Substitutions in a minibinder against PHD finger protein ALFIN-LIKE

The target is PHD finger protein ALFIN-LIKE from Pentapetalae: MAARLYPRSVEEVFKDFKGRRAALIKALTTDVEEFYQQCDPDRENLCLYGHPHGEWEVNLPVEEVPPELPEPALGINFARDGMQEKDWLALIAVHSDSWLLSVAFYFGARFSIDKADRKRLFSLINDLPTVFEVGTGAAKKLQKEKSPVSNSSSKSKSNSC

The starting design is a 63-residue minibinder: LMKELKRLSNQFYGPMNKLIKEDKEVDGDHNEEFMKIIKKLKKQHEKVMKEIMKKLEEKMKKQ

Backbone model:
């Protein structure tokens, strides 16, 4: 038995990606109330981490970061109360999507998967909706039933505001 | 709040531009699927920032 610290194949990199993605989606949808409360603007700069086993974590930045593991956006909590909740969650989602891609990229590059495998990896990633697409849609799930869909498509009237 | 948004924006574009450079270096040319993802993420970030800045401008006019 050999415990591997890092993924070595397209399938392993994509599985790692999917686990971290699921964690971030959970933070922004199912667990959004707890996530919001943990991102206290009066605390030090906090980061949102997605772990490969589907668990999210809000914590201080890791003091030592291996070169192949990029850091998430720092200080997400400092912007929380300066904008509408939906806008803040969308901002976190787009930064989370960037972080997810960076992790997958560096795992692929670190373990020298070939050109065809890199193409297959990013094709698999490209076939999934982004955290932004899932999180912002799902984050409004309970309110979507009460808010007419025409409001999201009321582009002619919202332009006058 | 403007300082926080600028800082966060730099934390999006800085690492993303580094990835774009490194993508070309890995295979000698850009991976088309990777660049599709990059384009999509940039578009989504721009959409989010546009909405946030619009609301901040409205808030500043009330001052």
């Amino acid at each position: 038995m050999a415990a591997r610290l890092y993924p070595r194949s397209v399938e392993e990199v994509f599985k790692d990606f999917k686990g971290r993605r699921a964690a971030l989606i959970k933070a922004l949808t199912t667990d959004v109330e707890e996530f919001y409360q943990q991102c206290d603007p009066d605390r030090e700069n906090l980061c949102l981490y997605g772990h490969p086993h589907g668990e999210w974590e809000v914590n201080l930045p890791v003091e030592e970061v291996p070169p192949e593991l990029p850091e998430p956006a720092l200080g997400i909590n400092f912007a929380r109360d300066g904008m509408q909740e939906k806008d803040w969650l969308a901002l976190i989602a787009v930064h989370s999507d960037s972080w997810l891609l960076s992790v997958a990229f560096y795992f692929g590059a670190r373990f020298s998967i070939d050109k065809a495998d890199r193409k297959r990896l990013f094709s698999l990633i490209n076939d999934l909706p982004t955290v932004f697409e899932v999180g912002t849609g799902a984050a409004k799930k309970l309110q979507k039933e009460k808010s007419p869909v025409s409001n999201s498509s009321s582009k002619s009237k919202s332009n006058s505001c | 709040l403007m300082k926080e948004l600028k800082r966060l924006s730099n934390q999006f574009y800085g690492p993303m531009n580094k990835l774009i450079k490194e993508d070309k270096e890995v295979d000698g040319d850009h991976n088309e699927e990777f660049m599709k993802i990059i384009k999509k993420l940039k578009k989504q970030h721009e959409k989010v920032m546009k909405e946030i800045m619009k609301k901040l401008e409205e808030k500043m006019k009330k001052q």

Every structure and binding effect described here is computed, not measured.

The first mutant carries V26->L and N31->D. Binder V26 rests against target R118, while N31 only grazes target R118, K119 and F122. Predicted binding is essentially unchanged, and the starting design remains the current lead. L26 extends to target F105 and A109, and D31 hydrogen-bonds to the target backbone at K119, but these additions bring no net benefit.

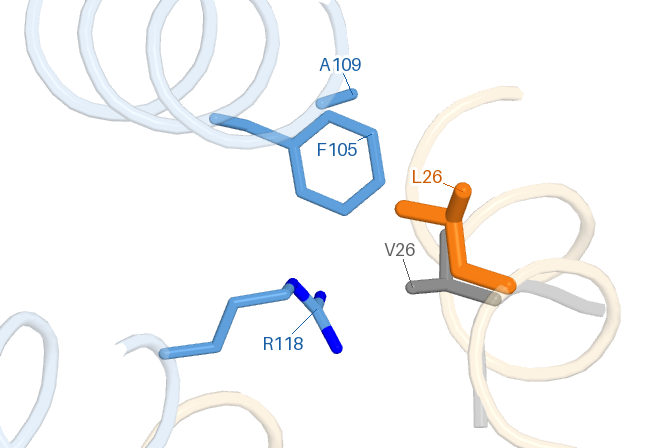
V26->L beside target F105, A109 and R118, with the old side chain gray, the new one orange and target residues blue. Throughout, dashed lines are the polar contacts of just the one model drawn; some don't hold up in repeat predictions, and the text doesn't count them.

Next come R7->W and K55->N. Binder R7 hydrogen-bonds to the target backbone at L74 and G75; K55 bonds to target Q84 and forms a salt bridge with D87, close to the like-charged K86. The mutant is predicted to bind better and becomes the current lead. W7 lies against target N45, L74, G75 and F78, and N55 hydrogen-bonds to target D87. Both sites exchange one set of interactions for another, leaving the source of the gain unclear.

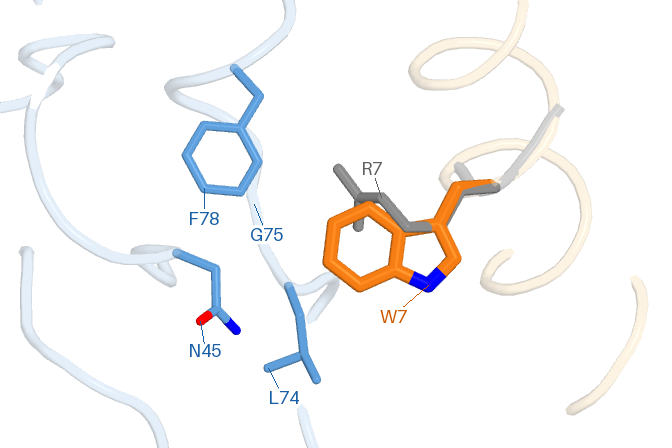
R7->W with target N45, L74, G75 and F78.

L5->F, K36->Y and H45->S alter residues that respectively touch target M83, skim N126 and meet V94. Modelled binding stays level, and none is kept. F5 adds target L91, Y36 settles against target N126, and S45 still reaches target V94. The extra aromatic contact evidently does not improve this combination.

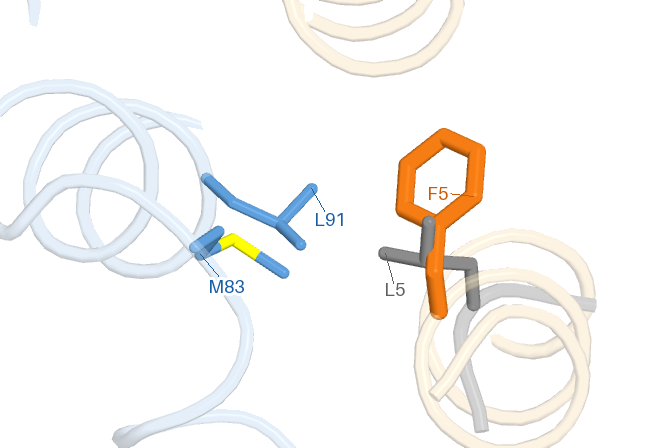
L5->F with target M83 and L91.

W7->R removes the ring lying along target N45, L74, G75 and F78, while K47->I changes a residue at the fringe of target F132. The prediction hardly moves, so the current lead stands. R7 recovers its backbone hydrogen bonds and I47 makes no lasting contact, suggesting that tryptophan is dispensable at position 7.

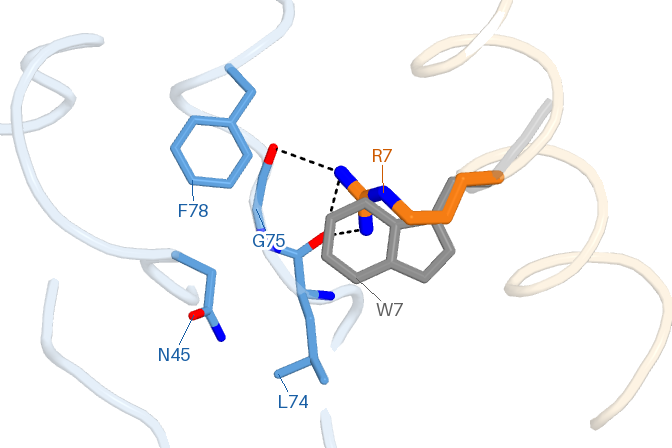
W7->R with target N45, L74, G75 and F78.

In the binder's first helix, F12->L and L19->A replace residues that contact target H95 and S98, and target S102, F105 and Y106, respectively. This pair is predicted to bind worse and is dropped. L12 retains its partners, whereas A19 scarcely reaches target F105. Lost nonpolar coverage at position 19 is the likelier cause, although it is not tested alone.

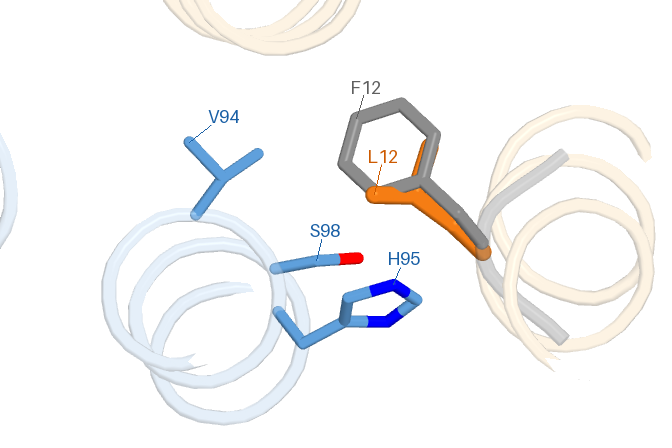
F12->L with target V94, H95 and S98.

The second helix receives F34->A and I52->V. Binder F34 sits among target L101, F105 and F122, and I52 meets target M83, D87 and L91. Predicted binding is far worse, and both are discarded. A34 loses target L101, as does nearby binder I38, and V52 loses target L91. Removing the ring probably leaves a hydrophobic cavity, and the shorter valine may add to the damage.

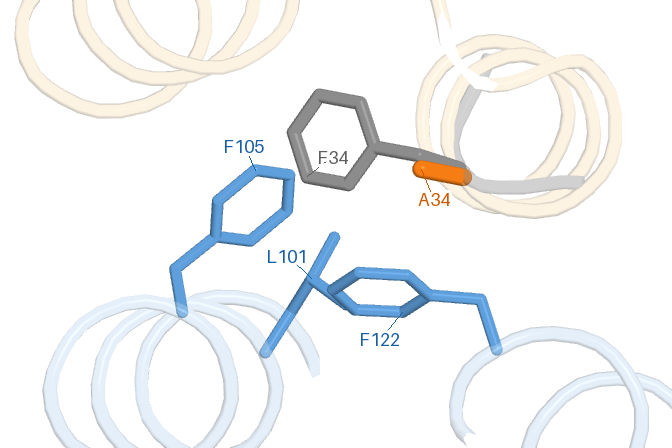
F34->A with target L101, F105 and F122.

Another mutant combines L8->V, L19->F and I37->F. The binder backbone at L8 hydrogen-bonds to target H95, L19 touches target S102, F105 and Y106, and I37 nestles among target L101, F122, I125 and N126. It is predicted to bind worse and is set aside. V8 touches target L91 and H95, but F19 loses target Y106 and F37 loses target N126. The rings may fit poorly in spaces suited to aliphatic side chains, though no single substitution can be blamed.

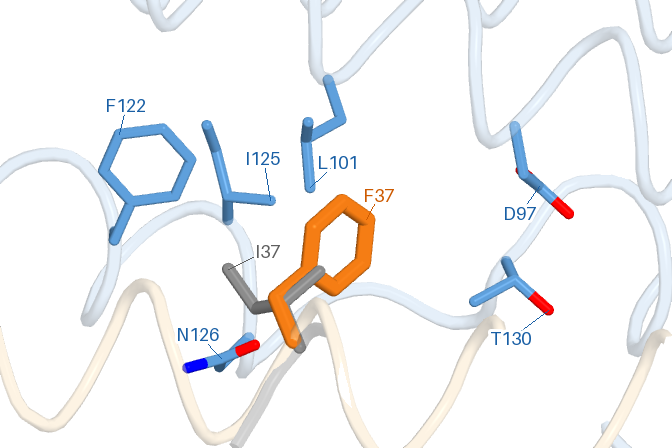
I37->F with target L101, F122, I125 and N126.

W7->S shrinks the residue covering target N45, L74, G75 and F78, and V26->L lengthens the one against target R118. Together they are predicted to bind better, and both enter the current lead. S7 has no persistent contact, while L26 adds target F105 and A109. That hydrophobic reach may help, but it gave no gain alongside N31->D, so the accompanying substitution appears to matter.

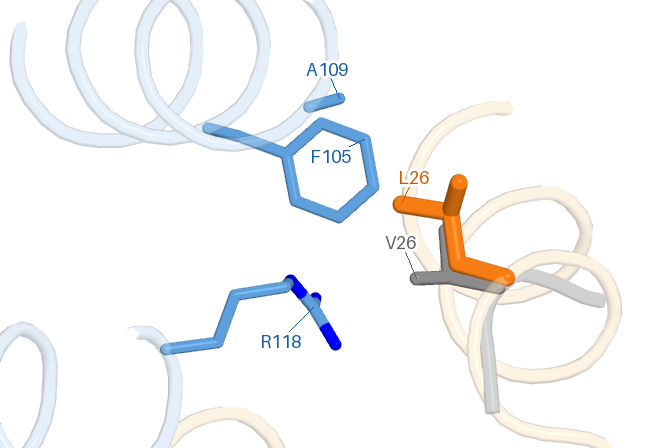
V26->L with target F105, A109 and R118.

E4->P, P15->R and K36->R follow. Binder E4 touches target F78, P15 has no stable partner, and K36 brushes target N126. Predicted binding improves, and all three are carried forward. P4 adds target A79, and R36 remains peripheral. R15 lies along target S98, W99 and S102, hydrogen-bonding to both serines and the E71 backbone. Filling this space while removing a mid-helix proline is a plausible explanation.

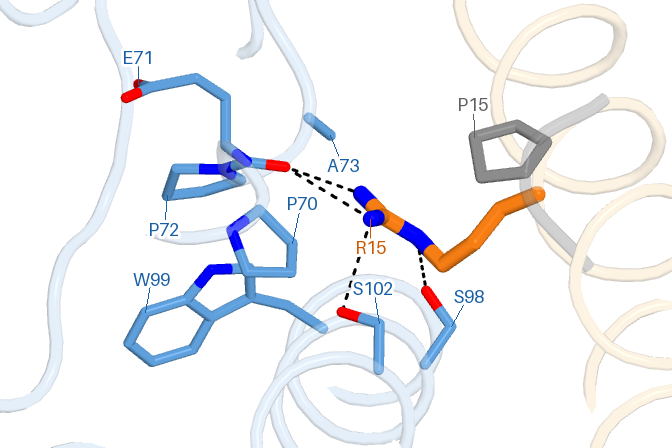
P15->R with target E71, S98, W99 and S102.

S7->K changes a residue without a regular partner, and R15->P replaces the arginine engaging target E71, S98, W99 and S102. The result is predicted to bind worse and is not kept. Neither new residue holds a target contact. Since position 7 accepts quite different side chains, the loss probably comes from proline, which vacates the site and lacks the backbone NH that a helix uses for hydrogen bonding.

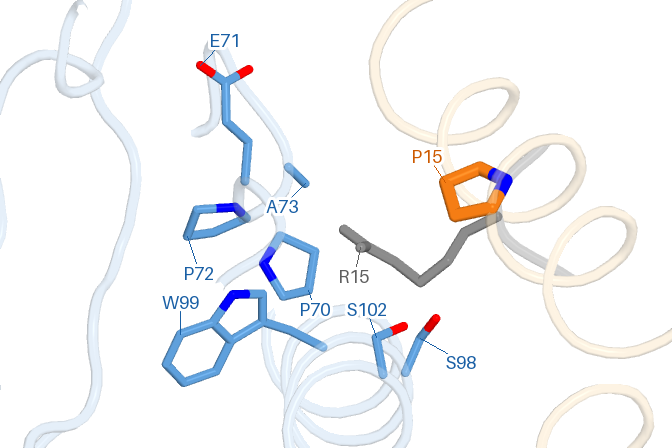
R15->P with target E71, S98, W99 and S102.

At the binder's N terminus, L1->M and P4->V change the residues against target G82 and against target F78 and A79. No appreciable difference in binding is predicted, and the current lead is retained. M1 adds target A79 and V4 keeps proline's partners, consistent with a tolerant edge of the interface.

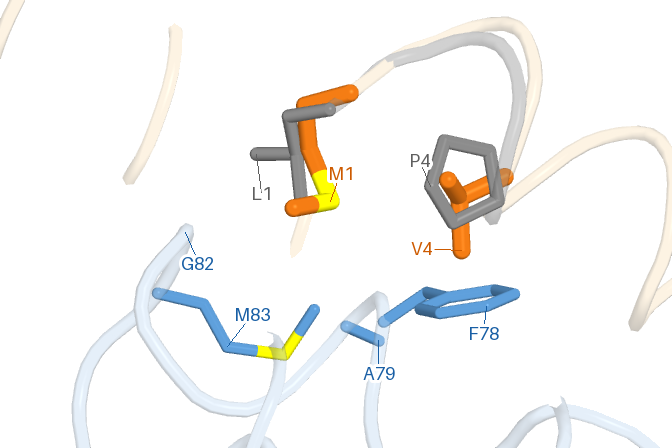
L1->M and P4->V with target F78, A79, G82 and M83.

Q44->W and H45->F introduce adjacent aromatic residues. Binder Q44 hydrogen-bonds to target T130 and E133 and touches F132, while H45 meets target V94. The mutant is predicted to bind about equally well and is not adopted. W44 leans on target F132 and E133, and F45 adds target L91. Greater nonpolar contact may simply offset the lost hydrogen bonds.

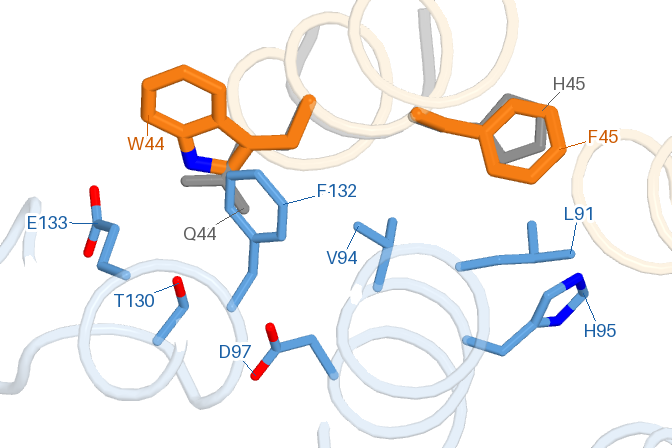
Q44->W and H45->F with target L91, V94, T130, F132 and E133.

I37->H, I52->K and N55->K are made together. Binder I37 contacts target L101, F122, I125 and N126, I52 contacts target M83, D87 and L91, and N55 bonds to target D87. Binding is predicted to worsen, so the set is rejected. H37 gains a hydrogen bond to target N126 but loses F122, K52 keeps only target M83, and K55 has no lasting partner. Polar groups at 37 and 52 likely suit these largely hydrophobic sites poorly.

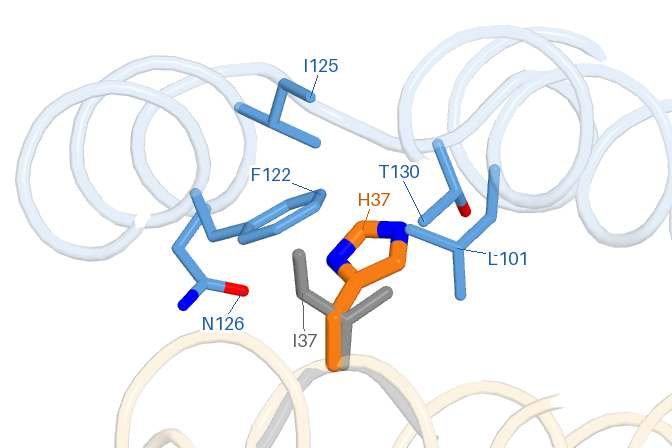
I37->H with target L101, F122, I125 and N126.

R15->K and R36->K preserve charge, the first at target E71, S98, W99 and S102, the second at the margin of target N126. Computed binding is comparable, and the arginines stay. K15 still bonds to the target backbone at E71 and touches S98 and S102, without hydrogen-bonding to either serine. Those serine bonds therefore seem unnecessary.

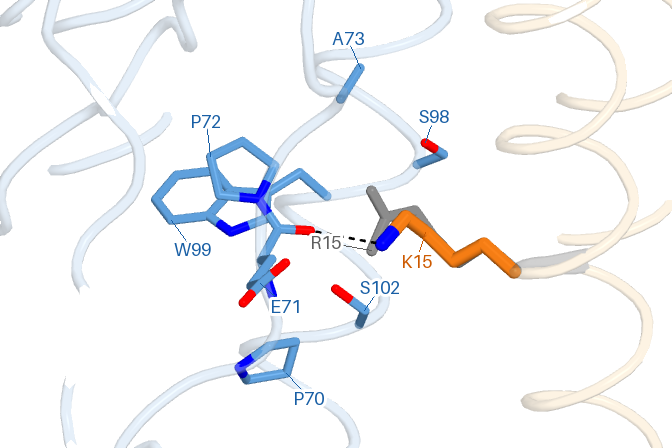
R15->K with target E71, S98, W99 and S102.

I37->L reshapes the side chain amid target L101, F122, I125 and N126, and N55->K replaces the hydrogen-bond partner of target D87. The predicted effect is neutral, leaving the current lead in place. L37 keeps all of isoleucine's neighbors, and K55 regains its bond to target Q84 and salt bridge with D87. Position 37 appears to accept either aliphatic isomer, and asparagine shows no clear advantage at 55.

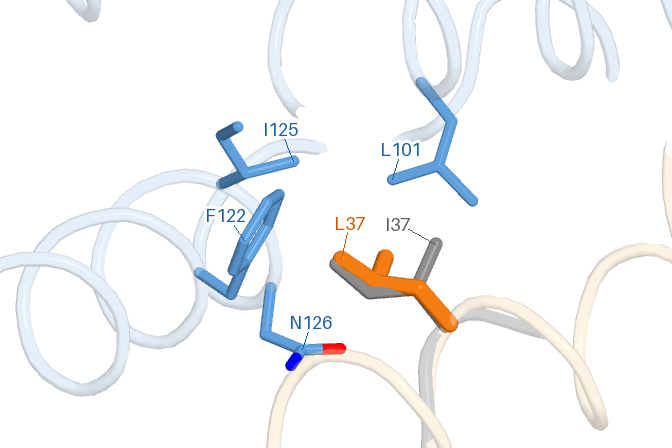
I37->L with target L101, F122, I125 and N126.

F12->I and V48->L involve residues facing target V94, H95 and S98, and target A90, L91 and F132, respectively. This mutant is predicted to bind much like the current lead, which is kept. I12 preserves its contacts, while L48 gives up target F132. Both sites seem to allow some variation in hydrophobic shape.

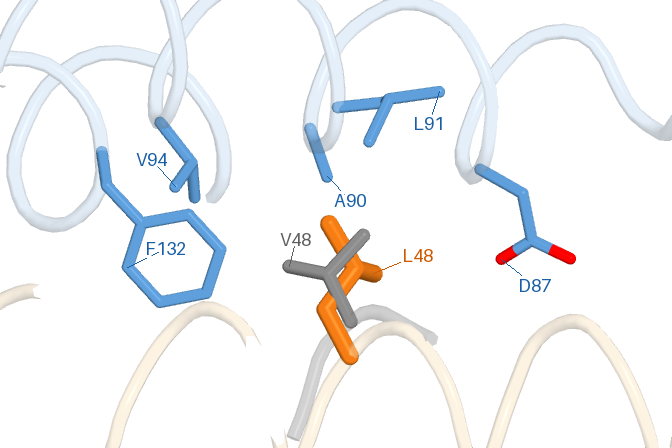
V48->L with target A90, L91 and F132.

R15->L is paired with N55->K. Binder R15 hydrogen-bonds to target E71, S98 and S102 and touches W99, while N55 bonds to target D87. Expected binding is about the same, and neither is retained. K55 again engages target Q84 and D87, and L15 rests on target S98 and S102 without hydrogen bonds. Covering the serines, or simply avoiding proline, thus probably matters more than charge at position 15.

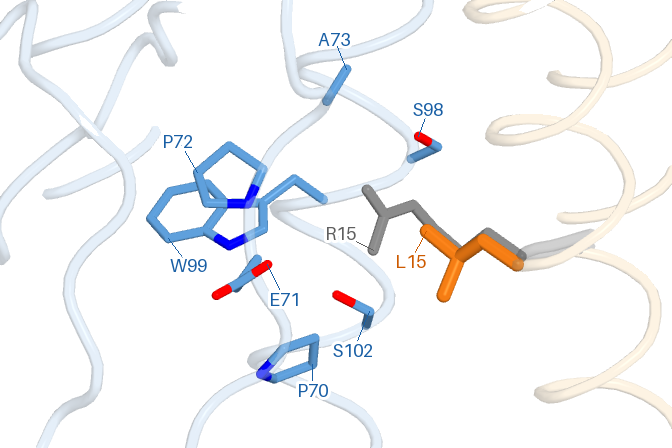
R15->L with target E71, S98, W99 and S102.

L1->G and L5->M replace the leucines against target G82 and M83. Predicted binding holds steady, and the current lead is unchanged. G1 makes only glancing contact with target G82, and M5 keeps target M83, suggesting that the first side chain contributes little.

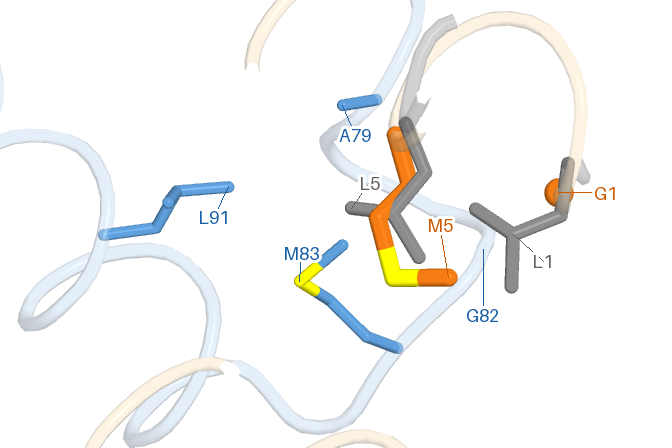
L1->G and L5->M with target A79, G82, M83 and L91.

The best design overall carries E4->P, R7->S, P15->R, V26->L, K36->R and K55->N. It is predicted to bind far better than the starting design, with a confidently modelled interface. Its sequence is: LMKPLKSLSNQFYGRMNKLIKEDKELDGDHNEEFMRIIKKLKKQHEKVMKEIMKNLEEKMKKQ

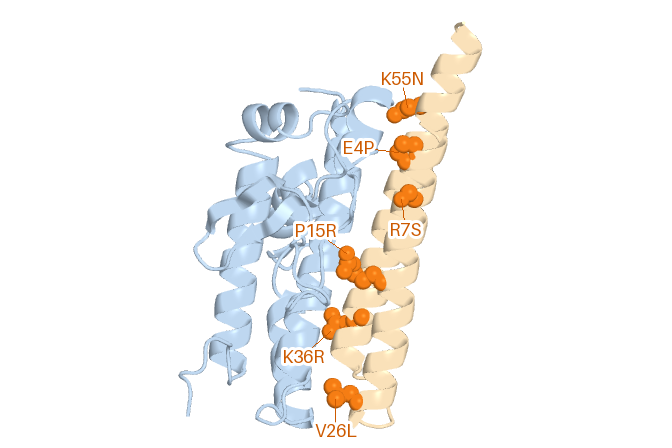
The final complex, with the target pale blue, the binder pale orange and side chains that differ from the start as orange spheres.

The predictions favor two helices that cover the target's hydrophobic surface around L101, F105, F122 and I125. Binder L19, F34 and I37 appear to carry this region, with leucine preferred at 19, a large aromatic at 34, and isoleucine or leucine at 37. Leucine at 26 extends the coverage to target A109. Further along, nonpolar side chains at 12, 48 and 52 suit the stretch containing target M83, L91 and V94, and position 15 is served by arginine, lysine or leucine against target S98 and S102. Salt bridges from binder D27 to target R118 and from binder K40 to target E133 flank the core, although neither binder residue is varied.

Binder positions 1, 4, 5, 7, 36 and 55 look permissive. Because substitutions are always made in groups, individual liabilities are inferred, but the predictions disfavor alanine at 19 or 34, phenylalanine at 19 or 37, polar residues at 37 or 52, and proline at 15.